Designing a nanobody against an archaeal eL8/eL30 family protein

This site poses a mixed chemical problem. Nonpolar side chains lie beside acidic and basic ones, and stretches of exposed backbone offer hydrogen bonds. A binder must cover the greasy parts while replacing the water it strips from the polar ones. The target is an archaeal ribosomal protein eL8/eL30/eS12/Gadd45 domain-containing protein, possibly a single domain of it, and the binder is a nanobody (VHH). All structures and binding effects here come from a computer model, not from measurement.

Target sequence: MAEQVSVAELKKVLKGDKVVIGTQRTLKELKRGAVERVFVTANCPASVEADIDHYSRLSGAEKVKLSLPNEELGVICKKPFSISVVSLLKA

Starting nanobody: QVQLVESGGGSVQAGGSLRLSCAASGSLSSLSIVGWFRQAPGKEREGVAALRLRYGLTYYADSVKGRFTVSLDNAKNTVYLQMNSLKPEDTALYYCAAILRGSYFDDSIKAYVYWGQGTQVTVSA

Predicted structure:
Amino acid sequence: MAEQVSVAELKKVLKGDKVVIGTQRTLKELKRGAVERVFVTANCPASVEADIDHYSRLSGAEKVKLSLPNEELGVICKKPFSISVVSLLKA
Amino acid sequence: QVQLVESGGGSVQAGGSLRLSCAASGSLSSLSIVGWFRQAPGKEREGVAALRLRYGLTYYADSVKGRFTVSLDNAKNTVYLQMNSLKPEDTALYYCAAILRGSYFDDSIKAYVYWGQGTQVTVSA
Repeated sequence: MAEQVSVAELKKVLKGDKVVIGTQRTLKELKRGAVERVFVTANCPASVEADIDHYSRLSGAEKVKLSLPNEELGVICKKPFSISVVSLLKA
Repeated sequence: QVQLVESGGGSVQAGGSLRLSCAASGSLSSLSIVGWFRQAPGKEREGVAALRLRYGLTYYADSVKGRFTVSLDNAKNTVYLQMNSLKPEDTALYYCAAILRGSYFDDSIKAYVYWGQGTQVTVSA
């Protein structure tokens, strides 16, 4: 049984002030050990997801695979581009 | 594989209107977002407006909200930027650009991988 993060739960997380949008910024924060949780979309490219997996394991960040595609995450984040990765920084 | 060509630029007095066109070669179905950017001399390129093709959602920079409208003519594979109430500050080279469907780039400007050559808009006082 796979756990799912609902769109409503995701929107609540994204309202916080510790949110980093985007693959490059997330990888930077993962390498610094600053990330509590990272979200990747269903269609996140395999190479990007592999890097996210690698640095999440090293830093102990929780990785969550979303069921929605990057185009929809872009809509949810209200950005004029697709978003494959978002992260929540440690408090 | 997709080429974008802007047209409709020109000179106009403040308060005037222009409509820019962005004609796409090939199918719009391969694109997720078409955006308009502008660059004034000595300034960085900035986003002006964008249209999500699948959802019909529009985005505008605060400086143009209420004055500019982006729209789509699907039959002509053309996205328009209607610019009303133009100000001298709107003087710039205007580009259209596009994001592919399924794009994984999530940096605002790097996500746009197709770019037109630009069309000049000059607004005199």

Numbering runs sequentially along each chain and follows no antibody scheme. Target residues are labelled as such, and all others belong to the binder. Each trial modifies the current lead, initially the starting nanobody, and is compared with it.

Trial 1. With Ser32Arg, Arg52Leu and Ser108Glu, the design ranks worse and the changes are dropped. In the lead, Ser32 of CDR1 hydrogen-bonds to target Glu71, Arg52 of CDR2 bonds to the target backbone at Glu71, Lys79 and Phe81, and Ser108 of CDR3 lies against target Phe81. Leucine cannot make arginine's hydrogen bonds, but the variant has no reliable placement and the effects cannot be separated.

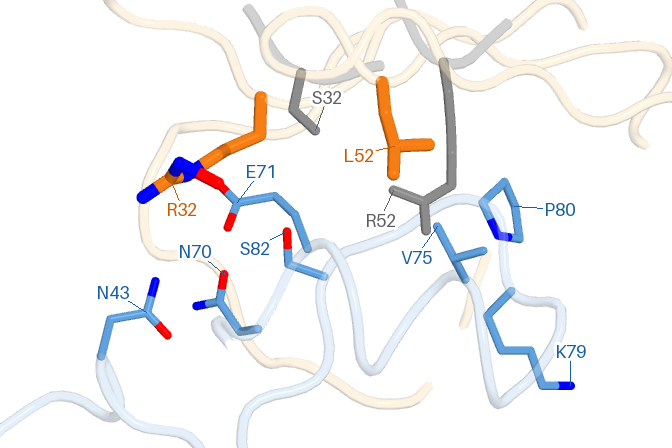
Arg52Leu and Ser32Arg near target Glu71, Val75 and Lys79, with old side chains gray, new ones orange and target residues blue. Here and below, any dashes link polar atoms that lie close in one sampled model; the text goes by what most predictions agree on, which may be fewer bonds.

Trial 2. Ser108Arg is predicted to stabilize the complex, and the variant becomes the current lead. Like serine, arginine touches target Phe81, and elsewhere the backbone of Tyr104 gains a hydrogen bond to target Ser84. The long side chain may cover the aromatic ring better or help CDR3 settle.

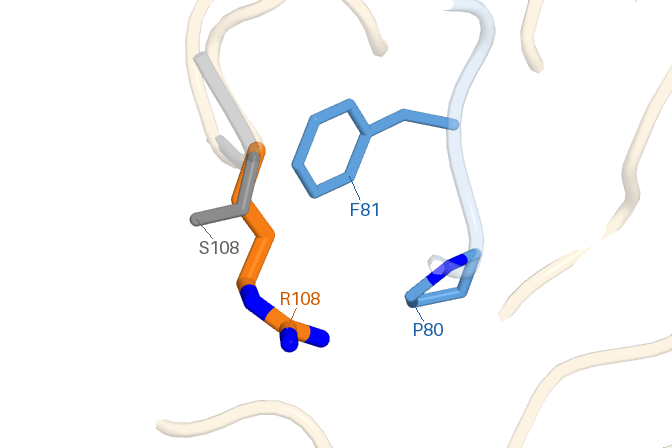
Ser108Arg beside target Pro80 and Phe81.

Trial 3. Leu57Phe, in CDR2, lowers predicted affinity and is not kept. Both side chains rest on target Val75, in a helix, so the contacts do not explain the loss. The rigid ring may fit less comfortably in this orientation of the binder.

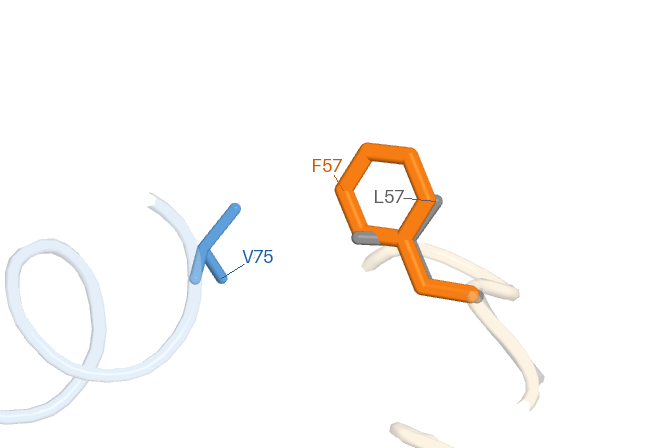
Leu57Phe next to target Val75.

Trial 4. Arg52Gly makes the nanobody far less likely to bind, by the model. The arginine covers target Gly74 and Val75 and hydrogen-bonds to the backbone of target Lys79 and Phe81. Glycine can do neither, and no dependable complex emerges, which suggests that the present arrangement relies on this side chain.

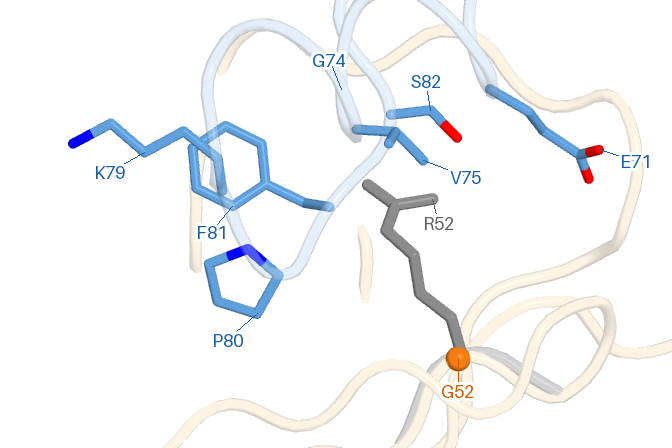
Arg52Gly laid onto the earlier pose, with target Gly74, Val75, Lys79 and Phe81.

Trial 5. For Ile33Gln, in CDR1, predicted affinity decreases sharply. Isoleucine sits against target Pro80 and Phe81, a nonpolar pair in a loop. The model cannot place the variant with confidence, plausibly because an amide is costly to bury against rings that offer it no good hydrogen-bond partner.

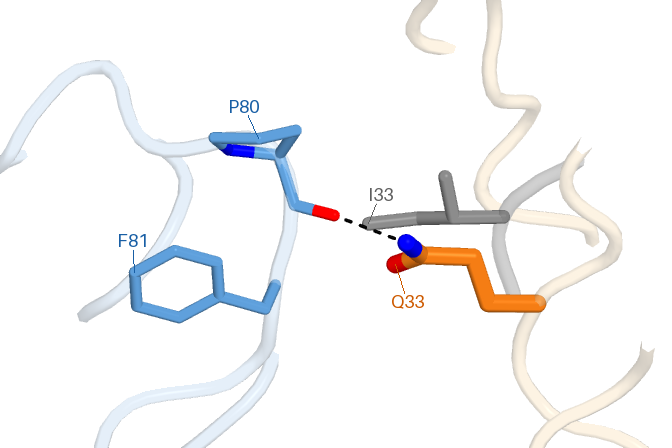
Ile33Gln beside target Pro80 and Phe81.

Trial 6. Leu57Phe together with Asp106Gln ranks far worse, leaving the binding geometry uncertain. Asp106 of CDR3 nestles against target Gly22, Thr23, Phe81 and Ile83, and hydrogen-bonds to the Thr23 side chain and the backbone of Thr23, Ser84 and Val85. A short carboxylate suits such a cluster of donors, whereas glutamine is longer and neutral. However, Leu57Phe, next to target Val75, already ranks worse alone and may share the blame.

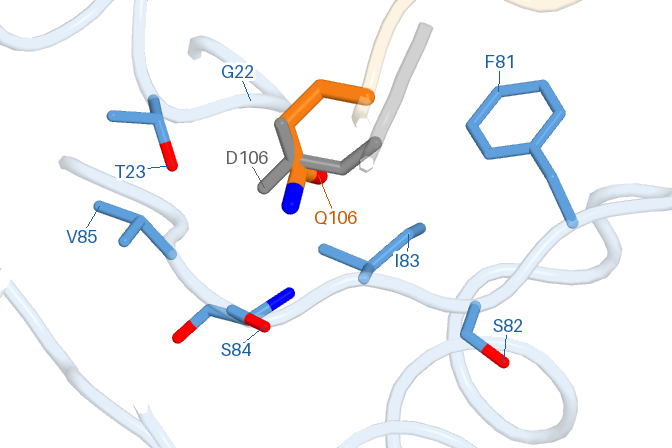
Asp106Gln among target Gly22, Thr23, Ile83, Ser84 and Val85.

Trial 7. Tyr112Thr, in CDR3, is predicted to destabilize the complex strongly. Tyrosine hydrogen-bonds to the backbone of target Pro80. Threonine also carries a hydroxyl but is probably too short to reach, and the variant finds no convincing position on the target.

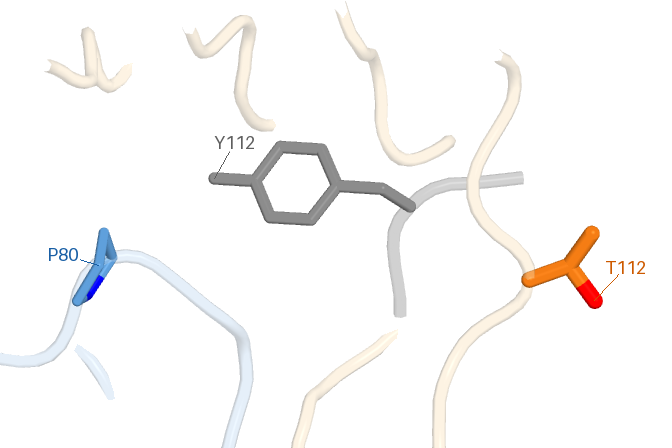
Tyr112Thr laid onto the earlier pose, with target Pro80.

Trial 8. Combining Arg54Ser, Asp106Thr and Tyr112Arg gives a much lower predicted affinity. The changes remove the residues responsible for a CDR2 salt bridge to target Glu71, the network around target Thr23 and the bond to target Pro80. With no trustworthy structure for the variant, any or all of these could matter.

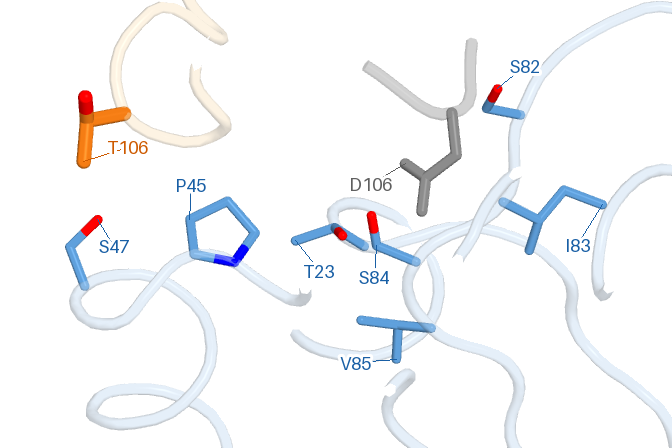
Asp106Thr laid onto the earlier pose, near target Thr23, Ser84 and Val85.

Trial 9. The pair Ser32Lys and Tyr112Leu ranks far below the current lead. Lysine could in principle replace serine's hydrogen bond to target Glu71 with a salt bridge, but the model supports no definite complex. Leucine has no side-chain donor for target Pro80, which fits trial 7, although its share of the loss is unknown.

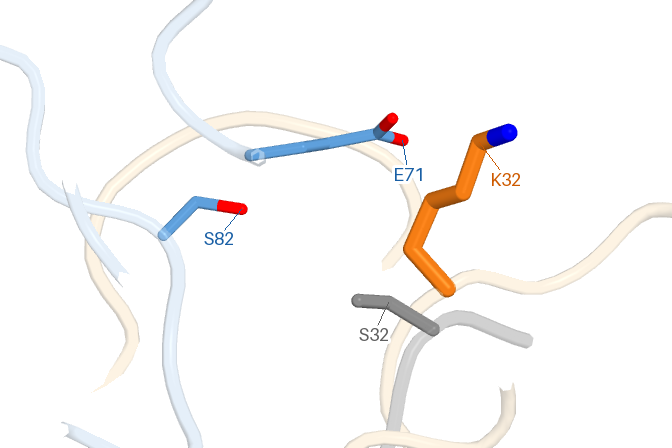
Ser32Lys near target Glu71 and Ser82.

Trial 10. Leu57Trp with Ile99Phe is far less likely to bind, by the model. Leu57 meets target Val75, and Ile99 of CDR3 meets target Phe81. Both replacements are hydrophobic but bulkier, so crowding is a reasonable guess, which the unresolved placement cannot confirm.

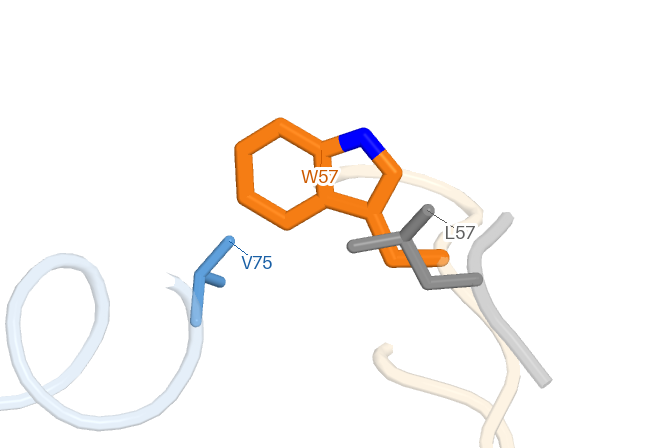
Leu57Trp next to target Val75.

Trial 11. Predicted affinity falls steeply with Tyr59Asp and Arg108Lys. Tyr59 of CDR2 lies along target Lys78, Lys79 and Pro80 and hydrogen-bonds to the Lys79 backbone. Aspartate complements the lysines in charge but lacks the ring, while Lys108 keeps its charge and gives up the flat guanidinium near target Phe81. The docking becomes unreliable, and neither change is isolated.

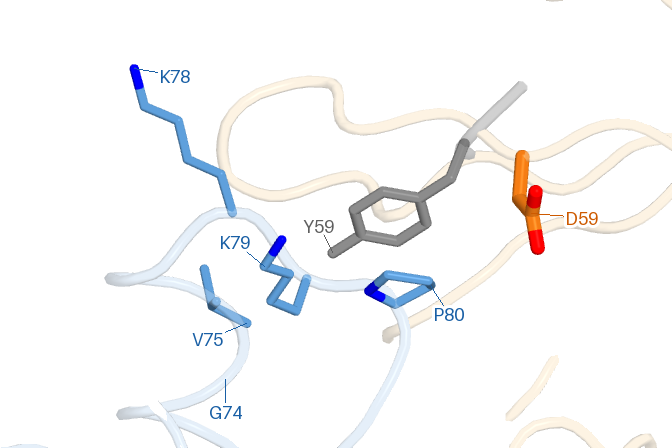
Tyr59Asp beside target Lys78, Lys79 and Pro80.

Trial 12. Arg52Gly, Leu57Phe and Ile99Glu together rank better, and all are carried into a new lead. The binder shifts on the target. Gly52 only grazes target Glu71, Phe57 moves off target Val75 onto Glu71 and Glu72, and Glu99 trades packing on target Phe81 for hydrogen bonds to the side chain and backbone of target Ser82. Ile33 leaves target Pro80 and gains target Ser82, while Ala50 and framework Phe37 now meet that proline. Ser32 loses its bond to target Glu71, and Tyr55 its contact with target Val75.

Arg52Gly and Leu57Phe each rank worse alone, so context matters. Removing the arginine may permit a new orientation that Glu99 then secures, but no variant tests Ile99Glu by itself.

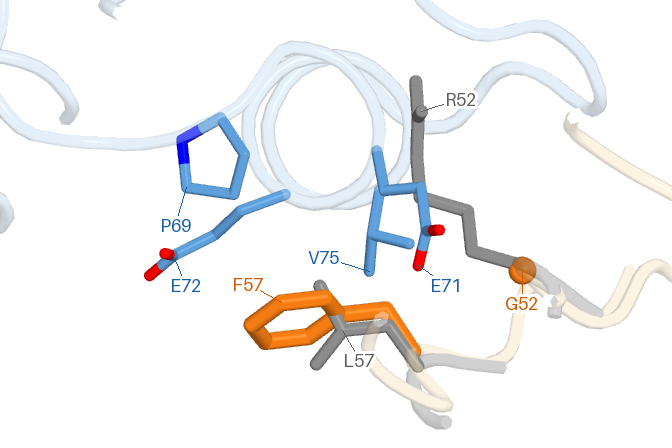
Arg52Gly and Leu57Phe, with the old binder laid onto the new pose, near target Pro69, Glu71, Glu72 and Val75.

Trial 13. Leu53Gln, in CDR2, is predicted to destabilize the complex and is set aside. Either residue only brushes target Glu71, and Glu99 even gains a contact with target Phe81. The contacts leave the decline unexplained.

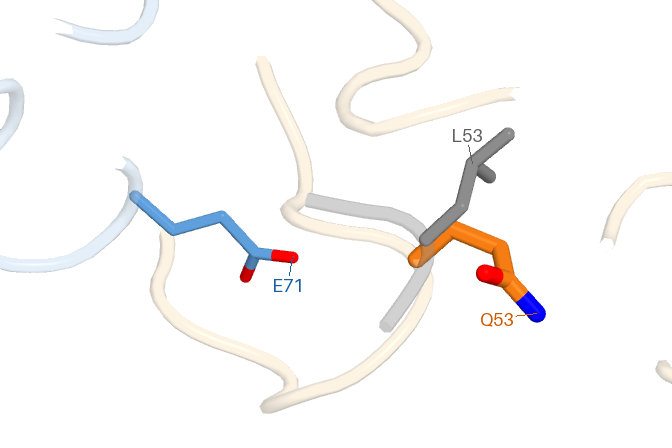
Leu53Gln near target Glu71.

Trial 14. With Tyr59Met and Glu99Val, the design ranks much worse. Methionine replaces the broad ring on target Lys78, Lys79 and Pro80 with a flexible chain, and valine cannot hydrogen-bond to target Ser82 through its side chain. Either could account for the model's failure to settle on a complex.

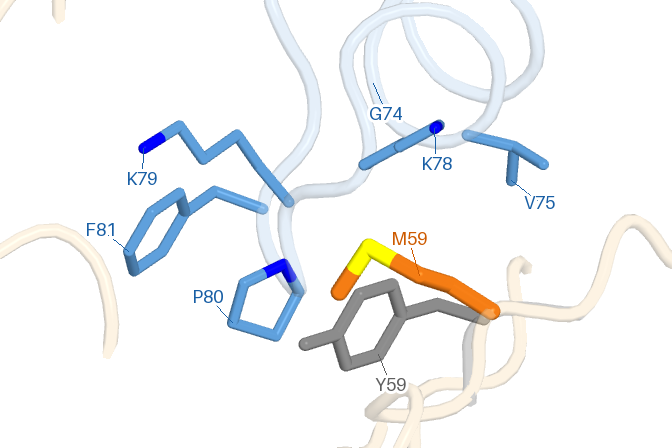
Tyr59Met laid onto the earlier pose, with target Lys78, Lys79 and Pro80.

Trial 15. Gly102Lys and Tyr112Gln, both in CDR3, greatly decrease predicted affinity, and the variant's position is uncertain. Gly102 scarcely reaches target Pro45, but a side chain there could alter the loop's shape. Tyr112 now rests on target Pro80 and Phe81 as well as bonding to the Pro80 backbone. Glutamine can donate a hydrogen bond but offers no ring.

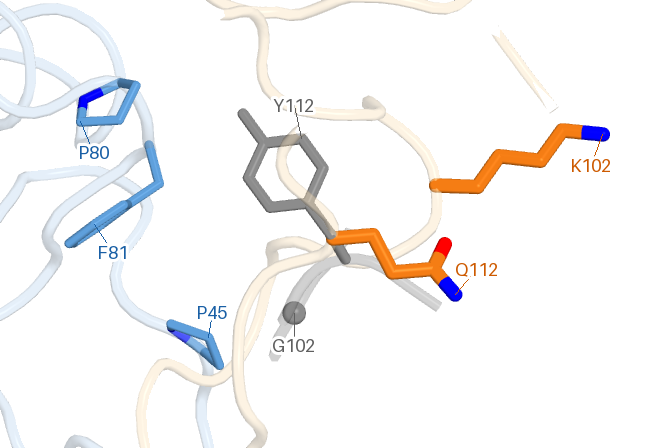
Tyr112Gln and Gly102Lys with target Pro45, Pro80 and Phe81.

Trial 16. Tyr59Gly leaves the nanobody much less likely to bind, by the model. It deletes the ring that covers target Lys78, Lys79 and Pro80, and no credible arrangement remains. This single change shows that the side chain matters to the prediction, probably by covering the proline and the lysines' nonpolar stems, a reading that also fits the aspartate and methionine variants.

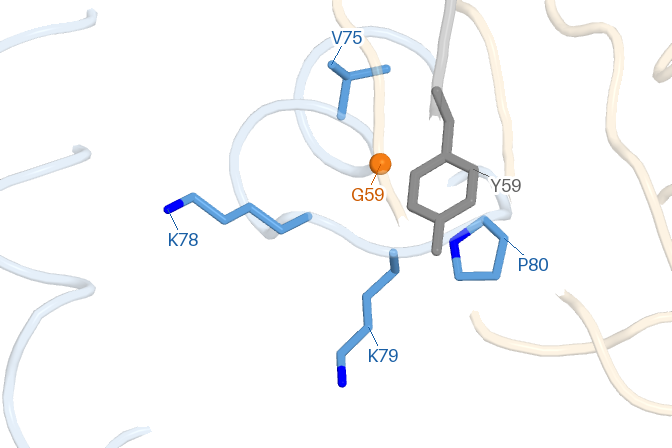
Tyr59Gly beside target Lys78, Lys79 and Pro80.

Trial 17. Phe57Trp plus Glu99Lys is predicted to destabilize the complex severely. Tryptophan enlarges the ring on target Glu71 and Glu72, and lysine turns a hydrogen-bond acceptor at target Ser82 into a donor of opposite charge. Both are plausible causes, but the modelled geometry is too doubtful to tell.

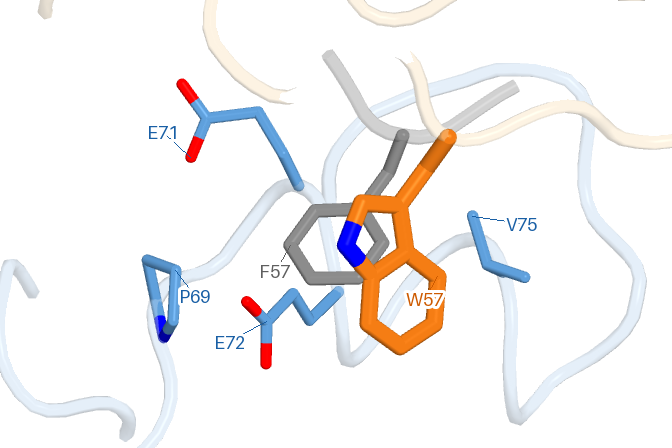
Phe57Trp near target Pro69, Glu71 and Glu72.

Trial 18. Tyr104Glu, in CDR3, ranks worse and is not adopted. Tyrosine touches target Thr23, Leu27 and Val48 and hydrogen-bonds to target Asp51. Glutamate keeps only the Val48 contact and adds a bond to target Ser47. Asp107 gains a bond to the target Thr23 backbone, but Phe37, Arg54 and Asp106 lose contacts with target Pro80, Glu71 and Gly22, respectively. An acid may be poorly suited to a partly nonpolar patch near target Asp51.

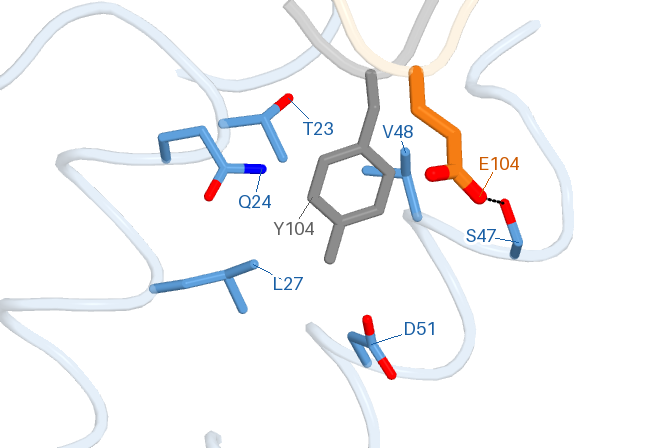
Tyr104Glu among target Thr23, Leu27, Ser47, Val48 and Asp51.

Trial 19. Predicted affinity increases with Tyr104Val and Phe105Asp, and both are kept. Valine retains only the contact with target Val48. Phe105 hardly meets target Gln24, and aspartate has no consistent partner. Elsewhere, Phe37 moves from target Pro80 to Phe81, Asp107 leaves target Gly22 and gains packing and a salt bridge with target Lys79, and the Arg54 backbone loses its bond to target Glu71. The benefit may therefore come indirectly from a rearranged CDR3, and neither change can be credited alone.

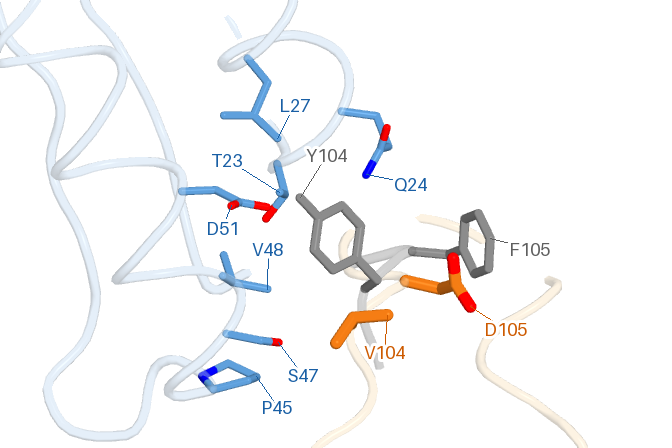
Tyr104Val and Phe105Asp near target Gln24, Leu27, Val48 and Asp51.

The design from trial 19 is the best overall, carrying Arg52Gly, Leu57Phe, Ile99Glu, Tyr104Val, Phe105Asp and Ser108Arg. It ranks far better than the starting nanobody, although its predicted interface is only moderately confident.

Final nanobody: QVQLVESGGGSVQAGGSLRLSCAASGSLSSLSIVGWFRQAPGKEREGVAALGLRYGFTYYADSVKGRFTVSLDNAKNTVYLQMNSLKPEDTALYYCAAELRGSVDDDRIKAYVYWGQGTQVTVSA

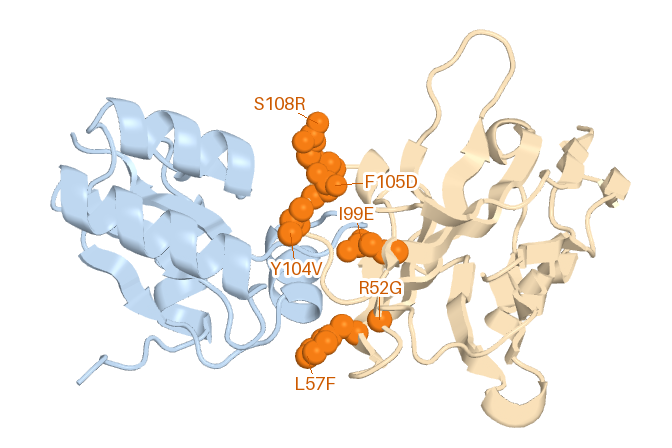
The final complex, with the target pale blue, the binder pale orange and side chains that differ from the start as orange spheres.

The predictions favor a binder that surrounds the target loop from Lys78 to Phe81 with nonpolar and aromatic side chains. Single changes give the clearest support for Ile33, Tyr59 and Tyr112, the last also bonding to the target backbone. Phe37, Ala50 and Ile109 complete the cover.

Next to this patch, the model favors carboxylates with specific partners: Glu99 at target Ser82, Asp106 at target Thr23, Ser84 and Val85, and Asp107 at target Arg25 and Lys79. None is tested alone. On the flanks, Tyr55 and Phe57 lie over target Glu71 and its neighbors, and a small nonpolar residue at 104 suffices against target Val48.

The predictions argue against a polar amide at 33, loss of the ring at 59 or 112, and an acid at 104. Positions 52 and 57 are best judged together with 99: arginine and leucine are preferred in the original orientation, while glycine and phenylalanine are favored only in the shifted complex that includes Glu99.